Student: Which surface of the target does this minibinder cover?

Tutor: The target is a ribosomal protein L7Ae-like RNA K-turn-binding protein from Erysipelotrichaceae. The binder covers a largely hydrophobic patch, edged with charged residues, on helices near the two ends of its chain.

Student: Here is the target: MNKKVVSLCQLAFRAGKVSYGSRLIPSIQTRQAKLVCLSPFCGKNRTKKLHDKCAFYHIPCLTLADWDAISKKSIQSFAILDEGFAQAILEEMKG

And the 63-residue starting binder: NFPPAADMSIEEIRELAEEMLELWESASPKLRRSIKEVIIKLIKETPRERRAFLEELLRRVNQ

Here is the predicted structure of the unmutated complex.
């Protein structure tokens, strides 16, 4: 995972433009989530649940390496709520 | 993982401002608007004595 993706995620966290924990699924269901990001260590059942929710609501869902660089908390999934950050991350992961 | 701006040292703020400028320089218009919103938010959250690098960053992105 490149430095730019890490930096964009870190900025989104600092800006408060993320959801996680109890706010994650509601943000998907309201389409406030623009990109859902998963830890490689996220459990298989939760990973499937999040992918299925994202597919239903047409929200991109990615697994991101270098998870410890992105989050200091013991979270294994979060969503980017800002379209600018989400599109930039998606473009970097595509290329 | 991401301490509040009020807890950041001057050097940490300088490094963050440099990172945001690097992202800004290659950013699309949409990402630039998002980065600018972050800069403004961080300035509001950072004590006045430690905000100089963020204020200079804001001036640069407004040029």
């Amino acid at each position: 995972m490149n430095k730019k993706v890490v930096s964009l995620c870190q900025l989104a966290f600092r800006a408060g433009k993320v959801s996680y924990g109890s706010r994650l699924i509601p943000s998907i269901q309201t389409r406030q989530a623009k990109l859902v990001c998963l830890s490689p260590f996220c459990g298989k059942n939760r990973t499937k649940k999040l992918h299925d929710k994202c597919a239903f609501y047409h929200i991109p869902c990615l697994t991101l390496a270098d998870w410890d660089a992105i989050s200091k908390k013991s979270i294994q999934s979060f969503a980017i709520l800002d379209e600018g950050f989400a599109q930039a991350i998606l473009e970097e992961m595509k290329g | 993982n991401f301490p509040p701006a009020a807890d950041m040292s001057i050097e940490e703020i300088r490094e963050l401002a440099e990172e945001m400028l690097e992202l800004w320089e290659s950013a699309s218009p949409k990402l630039r608007r998002s980065i600018k919103e972050v800069i403004i938010k961080l300035i509001k959250e950072t004590p006045r004595e430690r905000r100089a690098f963020l204020e200079e960053l804001l001036r640069r992105v407004n040029q």

Tutor: All structures and effects on binding here are computed predictions, not measurements.

Student: Does Asn1→Ala/Leu16→Met bind better or worse than the starting design?

Tutor: Neither; predicted binding is about the same. At the binder's tip, Ala1 gives up asparagine's hydrogen bonds to the backbone of target Lys72 and Lys73. In its first helix, Met16 rests against target Leu11 instead of Arg14. The tip's bonds may be dispensable, or the changes may offset each other. The start remains the working design.

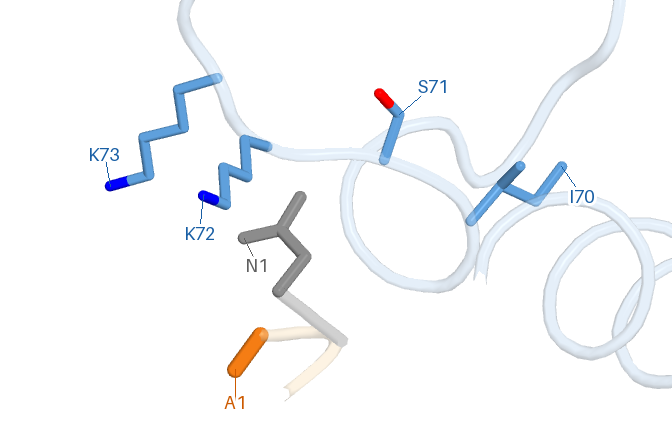
Asn1→Ala near target Ser71, Lys72 and Lys73, with the old side chain gray, the new one orange and target residues blue. These views use one predicted model apiece and draw its polar contacts as dashes; the description keeps to bonds found in a majority of the models.

Student: Would ordering Phe2→Asn/Pro4→Ser/Lys41→Arg give me a better binder?

Tutor: No, a worse one is predicted. Phe2, in the binder's opening loop, lies against target Gln10, Phe13, Arg14 and Ile70. Small, polar asparagine keeps only Phe13, adding a hydrogen bond to its backbone, and the lost coverage probably costs. Position 4 stays off the target, while Arg41, in the second helix, bonds to target Ala15's backbone.

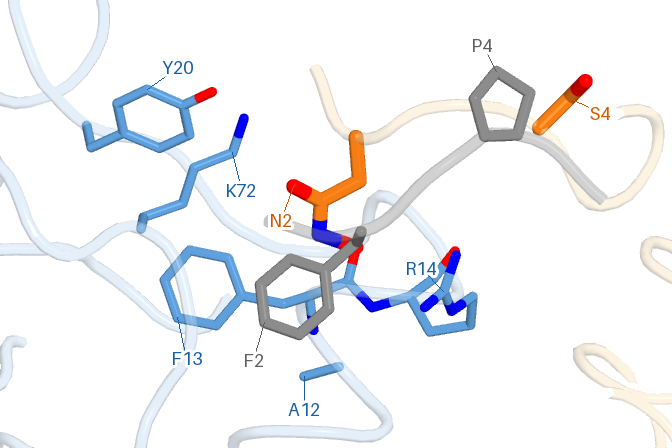
Phe2→Asn/Pro4→Ser near target Phe13 and Arg14, with the old binder laid onto the new pose.

Student: If I introduce Phe2→Met/Leu23→Arg/Val38→Ile, does binding go down?

Tutor: Yes, it is predicted to drop. Met2 loses target Gln10 and Ile70, and Ile38, in the second helix, loses target Leu11. In the first helix, Arg23 hydrogen-bonds to target Ser7 but brings a charge beside Leu8 and Leu11, where leucine seems more suitable. Any of these could contribute.

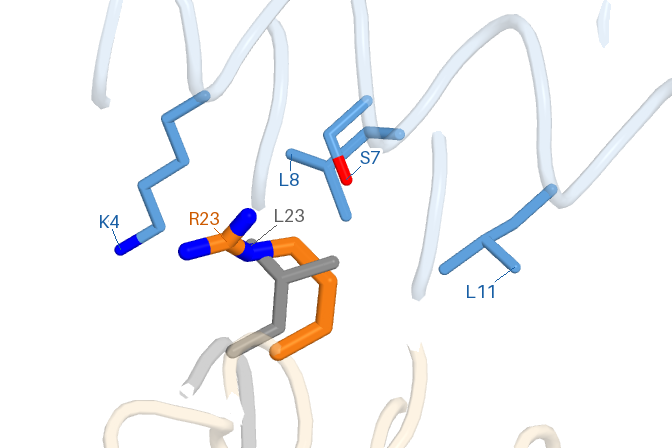
Leu23→Arg among target Lys4, Ser7, Leu8 and Leu11.

Student: Is Phe2→Leu/Pro3→Ile better or worse?

Tutor: Better; predicted binding improves. Leu2 keeps target Gln10 and Arg14 while releasing Phe13 and Ile70, and Ile3 preserves proline's backbone hydrogen bond to Arg14. Binder Asn1 and Lys41 gain bonds to the backbone of target Asp68 and Arg14, respectively, though binder Glu37 loses its salt bridge to Lys17. Perhaps the loop settles better without rigid proline, but neither change is isolated. Both enter the working design.

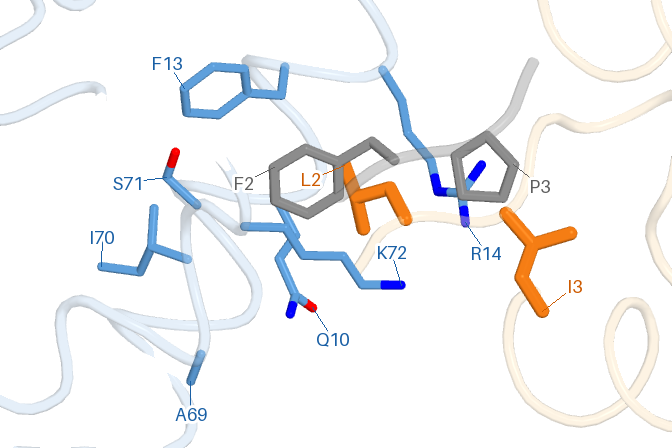
Phe2→Leu/Pro3→Ile near target Gln10, Phe13 and Arg14.

Student: Would Ala6→Glu/Ser26→Glu improve on that?

Tutor: No, the prediction is an equivalent binder, so neither is kept. Position 6 stays clear of the target. Ser26, in the first helix, only grazes target Lys4, whereas glutamate forms a salt bridge with it. Exposed charge pairs often add little because water competes for both partners.

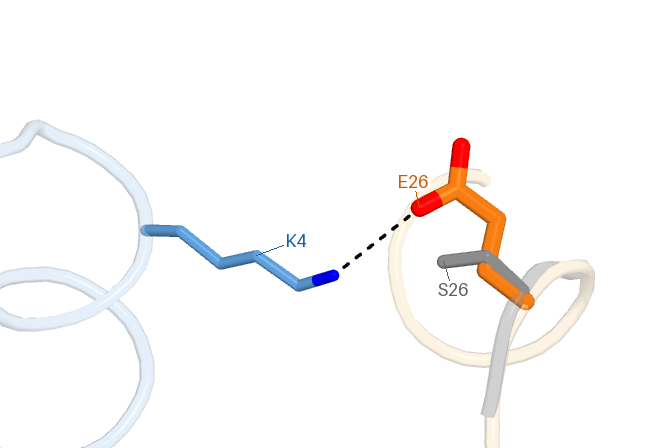
Ser26→Glu beside target Lys4.

Student: Does binding fall with Leu2→Arg/Leu31→Val/Lys41→Arg?

Tutor: Yes, predicted binding falls sharply. Leu31, in the second helix, nestles against target Leu8, Phe85 and Ala88; shorter valine reaches only Gly84 and Ala88, probably leaving a hydrophobic gap. Arg2 trades target Gln10 for Phe13 and puts positive charge near Arg14. Arg41 bonds to the backbone of target Ala15 instead of Arg14.

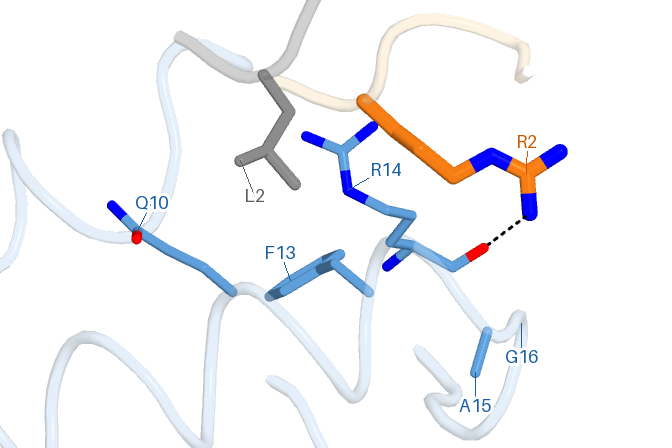
Leu2→Arg near target Gln10, Phe13 and Arg14.

Student: How does Ile35→Thr/Lys41→His compare with the working design?

Tutor: It is predicted to bind worse. His41 keeps lysine's contacts with target Arg14 and Ala15, and Thr35, like isoleucine, just brushes target Phe85. Binder Asn1 loses its bond to Asp68, but Glu37 regains its salt bridge, so the contacts don't clearly explain the drop.

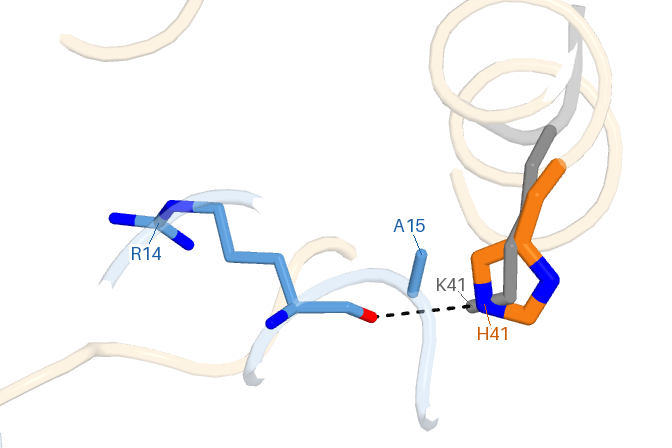
Lys41→His beside target Arg14 and Ala15.

Student: Would I get a better binder from Asn1→Gln/Met8→Gln/Ser34→Leu?

Tutor: No, a far worse one is predicted, with no reliable placement on the target. Beforehand, Asn1 bonds to target Asp68's backbone and Met8, in the opening loop, skims Arg14. Ser34, in the second helix, hydrogen-bonds to target Asp82 and sits against Phe85. Leucine cannot make that side-chain bond and may crowd the site.

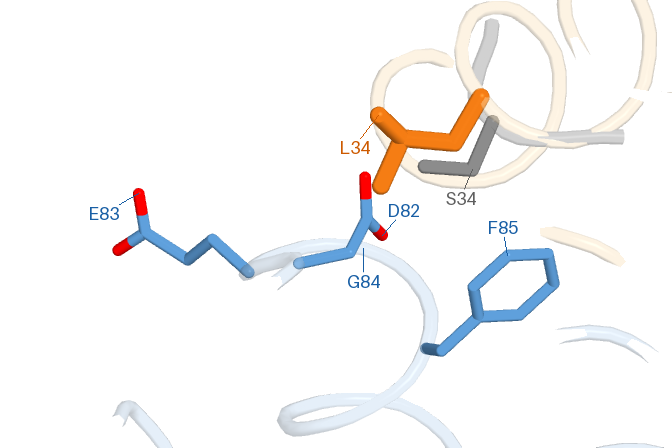
Ser34→Leu near target Asp82 and Phe85, with the variant laid onto the earlier design's pose.

Student: If I introduce Lys30→Leu/Glu37→Ala/Val38→Leu, does binding go down?

Tutor: No, it is predicted to go up. All sit in the second helix. Leu30 still covers target Glu83, Gly84 and Gln87, without lysine's salt bridge to Glu83. Ala37 removes a negative charge near target Asp82. Val38 touches target Ala15 and Phe85, whereas longer leucine spans Leu11, Arg14 and Ala15. Less repulsion and better hydrophobic filling could both help, and all three changes join the working design.

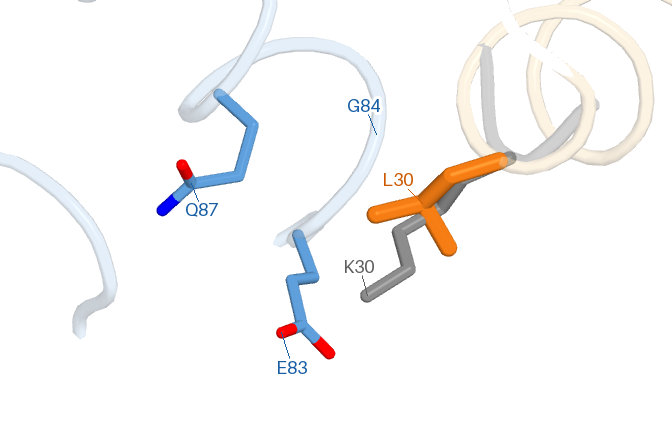
Lys30→Leu beside target Glu83, Gly84 and Gln87.

Student: Is Leu23→Pro/Ile35→Arg/Leu38→Gly better or worse?

Tutor: Far worse in the prediction, which finds no convincing complex. Proline removes the leucine lying against target Lys4 and Leu8 and may kink the first helix. Glycine strips away the side chain covering target Leu11, Arg14 and Ala15, while Arg35 introduces charge where isoleucine borders Phe85. Both fold and interface could suffer.

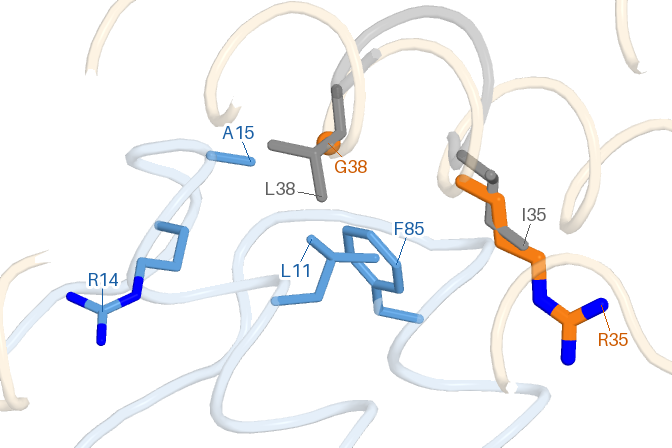
Leu38→Gly/Ile35→Arg near target Leu11, Arg14, Ala15 and Phe85.

Student: Would ordering Ala5→Pro/Leu21→Trp/Glu55→Arg gain me anything?

Tutor: No, predicted binding is equivalent, and the working design stands. Pro5, like alanine, only grazes target Arg14. Positions 21 and 55, in the first and third helices, make no lasting target contact before or after, which probably explains the tolerance.

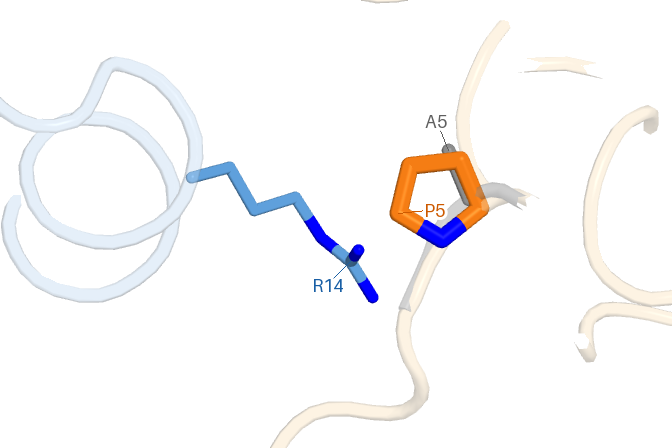
Ala5→Pro near target Arg14.

Student: Does binding go down with Leu16→Met/Leu31→Phe/Leu38→Lys?

Tutor: Yes, steeply by the prediction, and the binder's position becomes uncertain. Met16 was tolerated in an earlier combination, so suspicion falls on the others. Phenylalanine may overfill Leu31's space between target Leu8, Phe85 and Ala88, and Lys38 would put a charge against hydrophobic Leu11, close to positive Arg14.

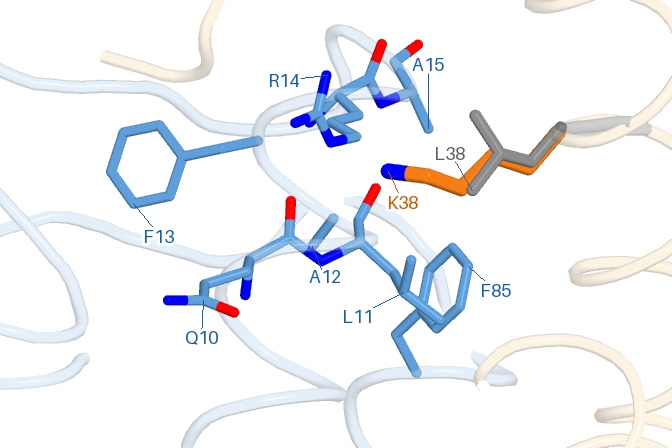
Leu38→Lys near target Leu11, Arg14 and Ala15, with the variant laid onto the earlier design's pose.

Student: Does Ala5→Met/Leu16→Tyr/Leu23→Gln bind better or worse?

Tutor: Worse; predicted binding drops. Met5 now leans on target Arg14, Tyr16 adds Leu11, and Gln23 keeps Lys4 and Leu8 while reaching Leu11 and hydrogen-bonding to Ser7. However, binder Leu2 slips from Gln10 to Phe13, and Met8 leaves Arg14. The bulkier residues may displace the loop, and polar glutamine may suit the target's leucines poorly.

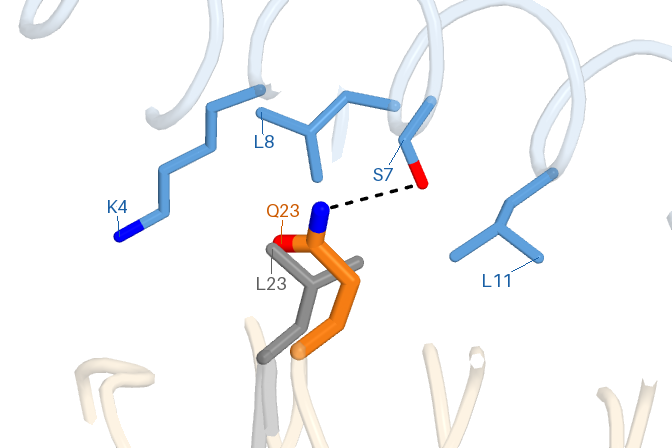
Leu23→Gln among target Lys4, Ser7, Leu8 and Leu11.

Student: Would Glu19→Asn/Leu23→Ala/Ser34→Asp give me a better binder?

Tutor: No, a much worse one is expected. In the first helix, shorter Asn19 loses glutamate's hydrogen bond to target Ser7, and Ala23 hardly reaches Leu8. Asp34 replaces serine's bond to target Asp82 with a like charge, probably repelling it. Binder Leu31 also comes away from Leu8 and Ala88, suggesting that the central packing loosens.

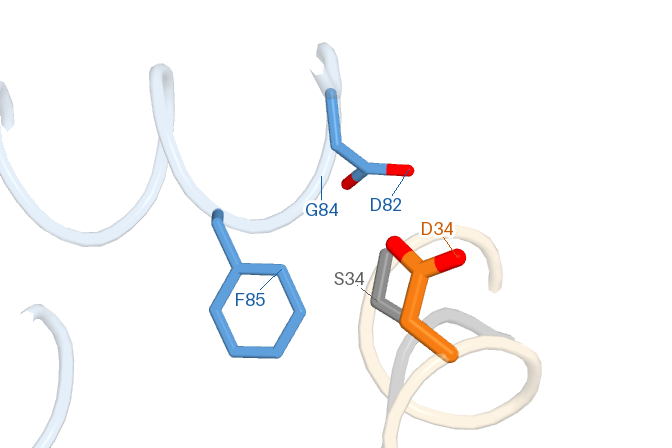
Ser34→Asp beside target Asp82, Gly84 and Phe85.

Student: If I introduce Ser9→Thr/Phe53→His, does binding drop?

Tutor: No, it holds steady in the prediction. Position 9, in the opening loop, and position 53, in the third helix, lie away from the target with either side chain. Neither change is kept.

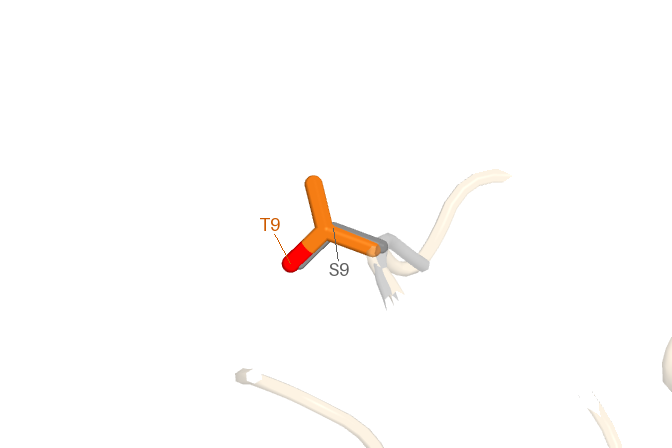
Ser9→Thr, with no target residue close enough to be drawn.

Student: Is Leu16→Phe/Leu31→His/Ser34→Lys better or worse than the working design?

Tutor: Far worse by the prediction, with no dependable binding arrangement. Phe16 enlarges a residue touching target Arg14, and His31 brings a polar ring to the hydrophobic site at target Leu8 and Phe85. Lys34 could in principle pair with target Asp82, but may be too long for serine's place.

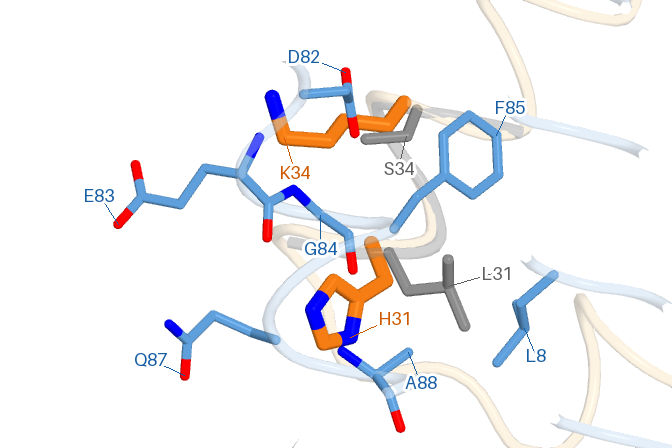
Leu31→His/Ser34→Lys near target Leu8, Asp82 and Phe85, with the variant laid onto the earlier design's pose.

Student: Would ordering Ala5→Tyr/Met8→Trp/Ser34→Tyr give me a better binder?

Tutor: No, a far worse one is predicted, and it cannot be docked with confidence. Large rings replace Ala5 and Met8 beside target Arg14, and Ser34 beside target Asp82 and Phe85. Crowding is plausible at either site. Every replacement of Ser34 has fared badly, though always alongside other changes.

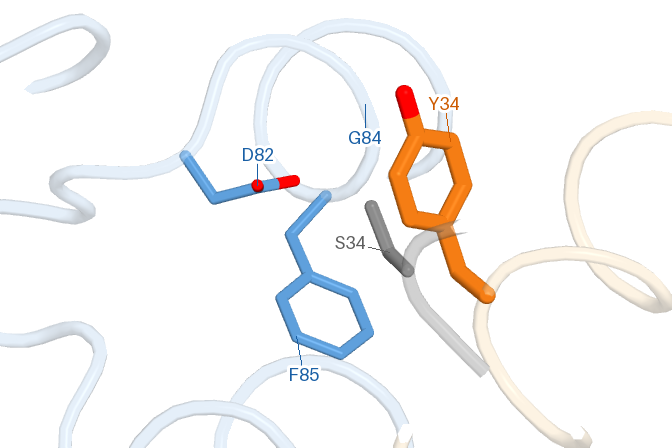
Ser34→Tyr near target Asp82, Gly84 and Phe85.

Student: With Leu38→Phe/Lys41→Arg, does binding go down?

Tutor: Yes, the predicted drop is large. Phe38 touches the same target residues as leucine, but Arg41 shifts its backbone hydrogen bond from target Arg14 to Ala15 and approaches positive Lys17. Binder Ile3 and Met8 lose their hold on Arg14, and Leu2 leaves Gln10. Extra bulk may disturb the packing around Arg14, with repulsion adding to the cost.

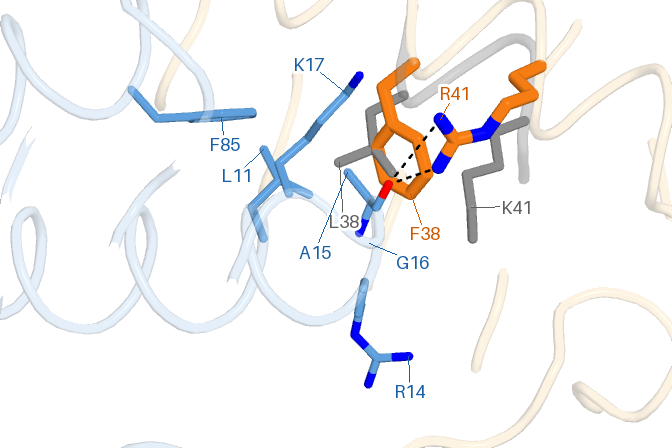
Leu38→Phe/Lys41→Arg near target Leu11, Arg14, Ala15 and Lys17.

Student: Which design is best overall?

Tutor: The one carrying Phe2→Leu/Pro3→Ile/Lys30→Leu/Glu37→Ala/Val38→Leu. It is predicted to bind far better than the start, with a confidently modelled interface.

Its sequence is: NLIPAADMSIEEIRELAEEMLELWESASPLLRRSIKALIIKLIKETPRERRAFLEELLRRVNQ

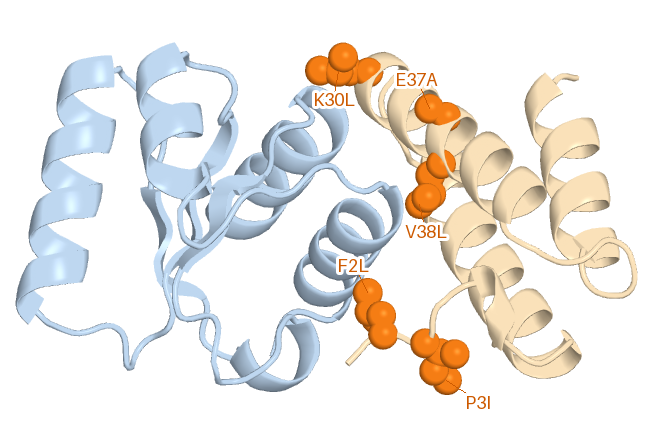
The final complex, with the target pale blue, the binder pale orange and side chains that differ from the start as orange spheres.

Student: So what does this target want from a binder?

Tutor: The predictions favor medium-sized hydrophobic side chains at the center, though the changes came in groups, so individual preferences are inferences. Binder Leu23 and Leu31 flank target Leu8, with Leu31 also meeting Phe85 and Ala88. Met20 and Leu38 cover target Leu11, and Leu30 lies along Glu83, Gly84 and Gln87. Target Arg14 is surrounded by binder Leu2, Met8, Leu16 and Leu38, with Ile3 and Lys41 hydrogen-bonding to it.

They also favor a small hydrogen-bonding serine at binder position 34 for target Asp82, and Glu19 for target Ser7. Avoid negative charge near Asp82, arginine at position 41, and shrinking, enlarging or adding polarity to the leucines at 23, 31 and 38. An extra salt bridge at the rim, or changes away from the interface, bring little predicted benefit.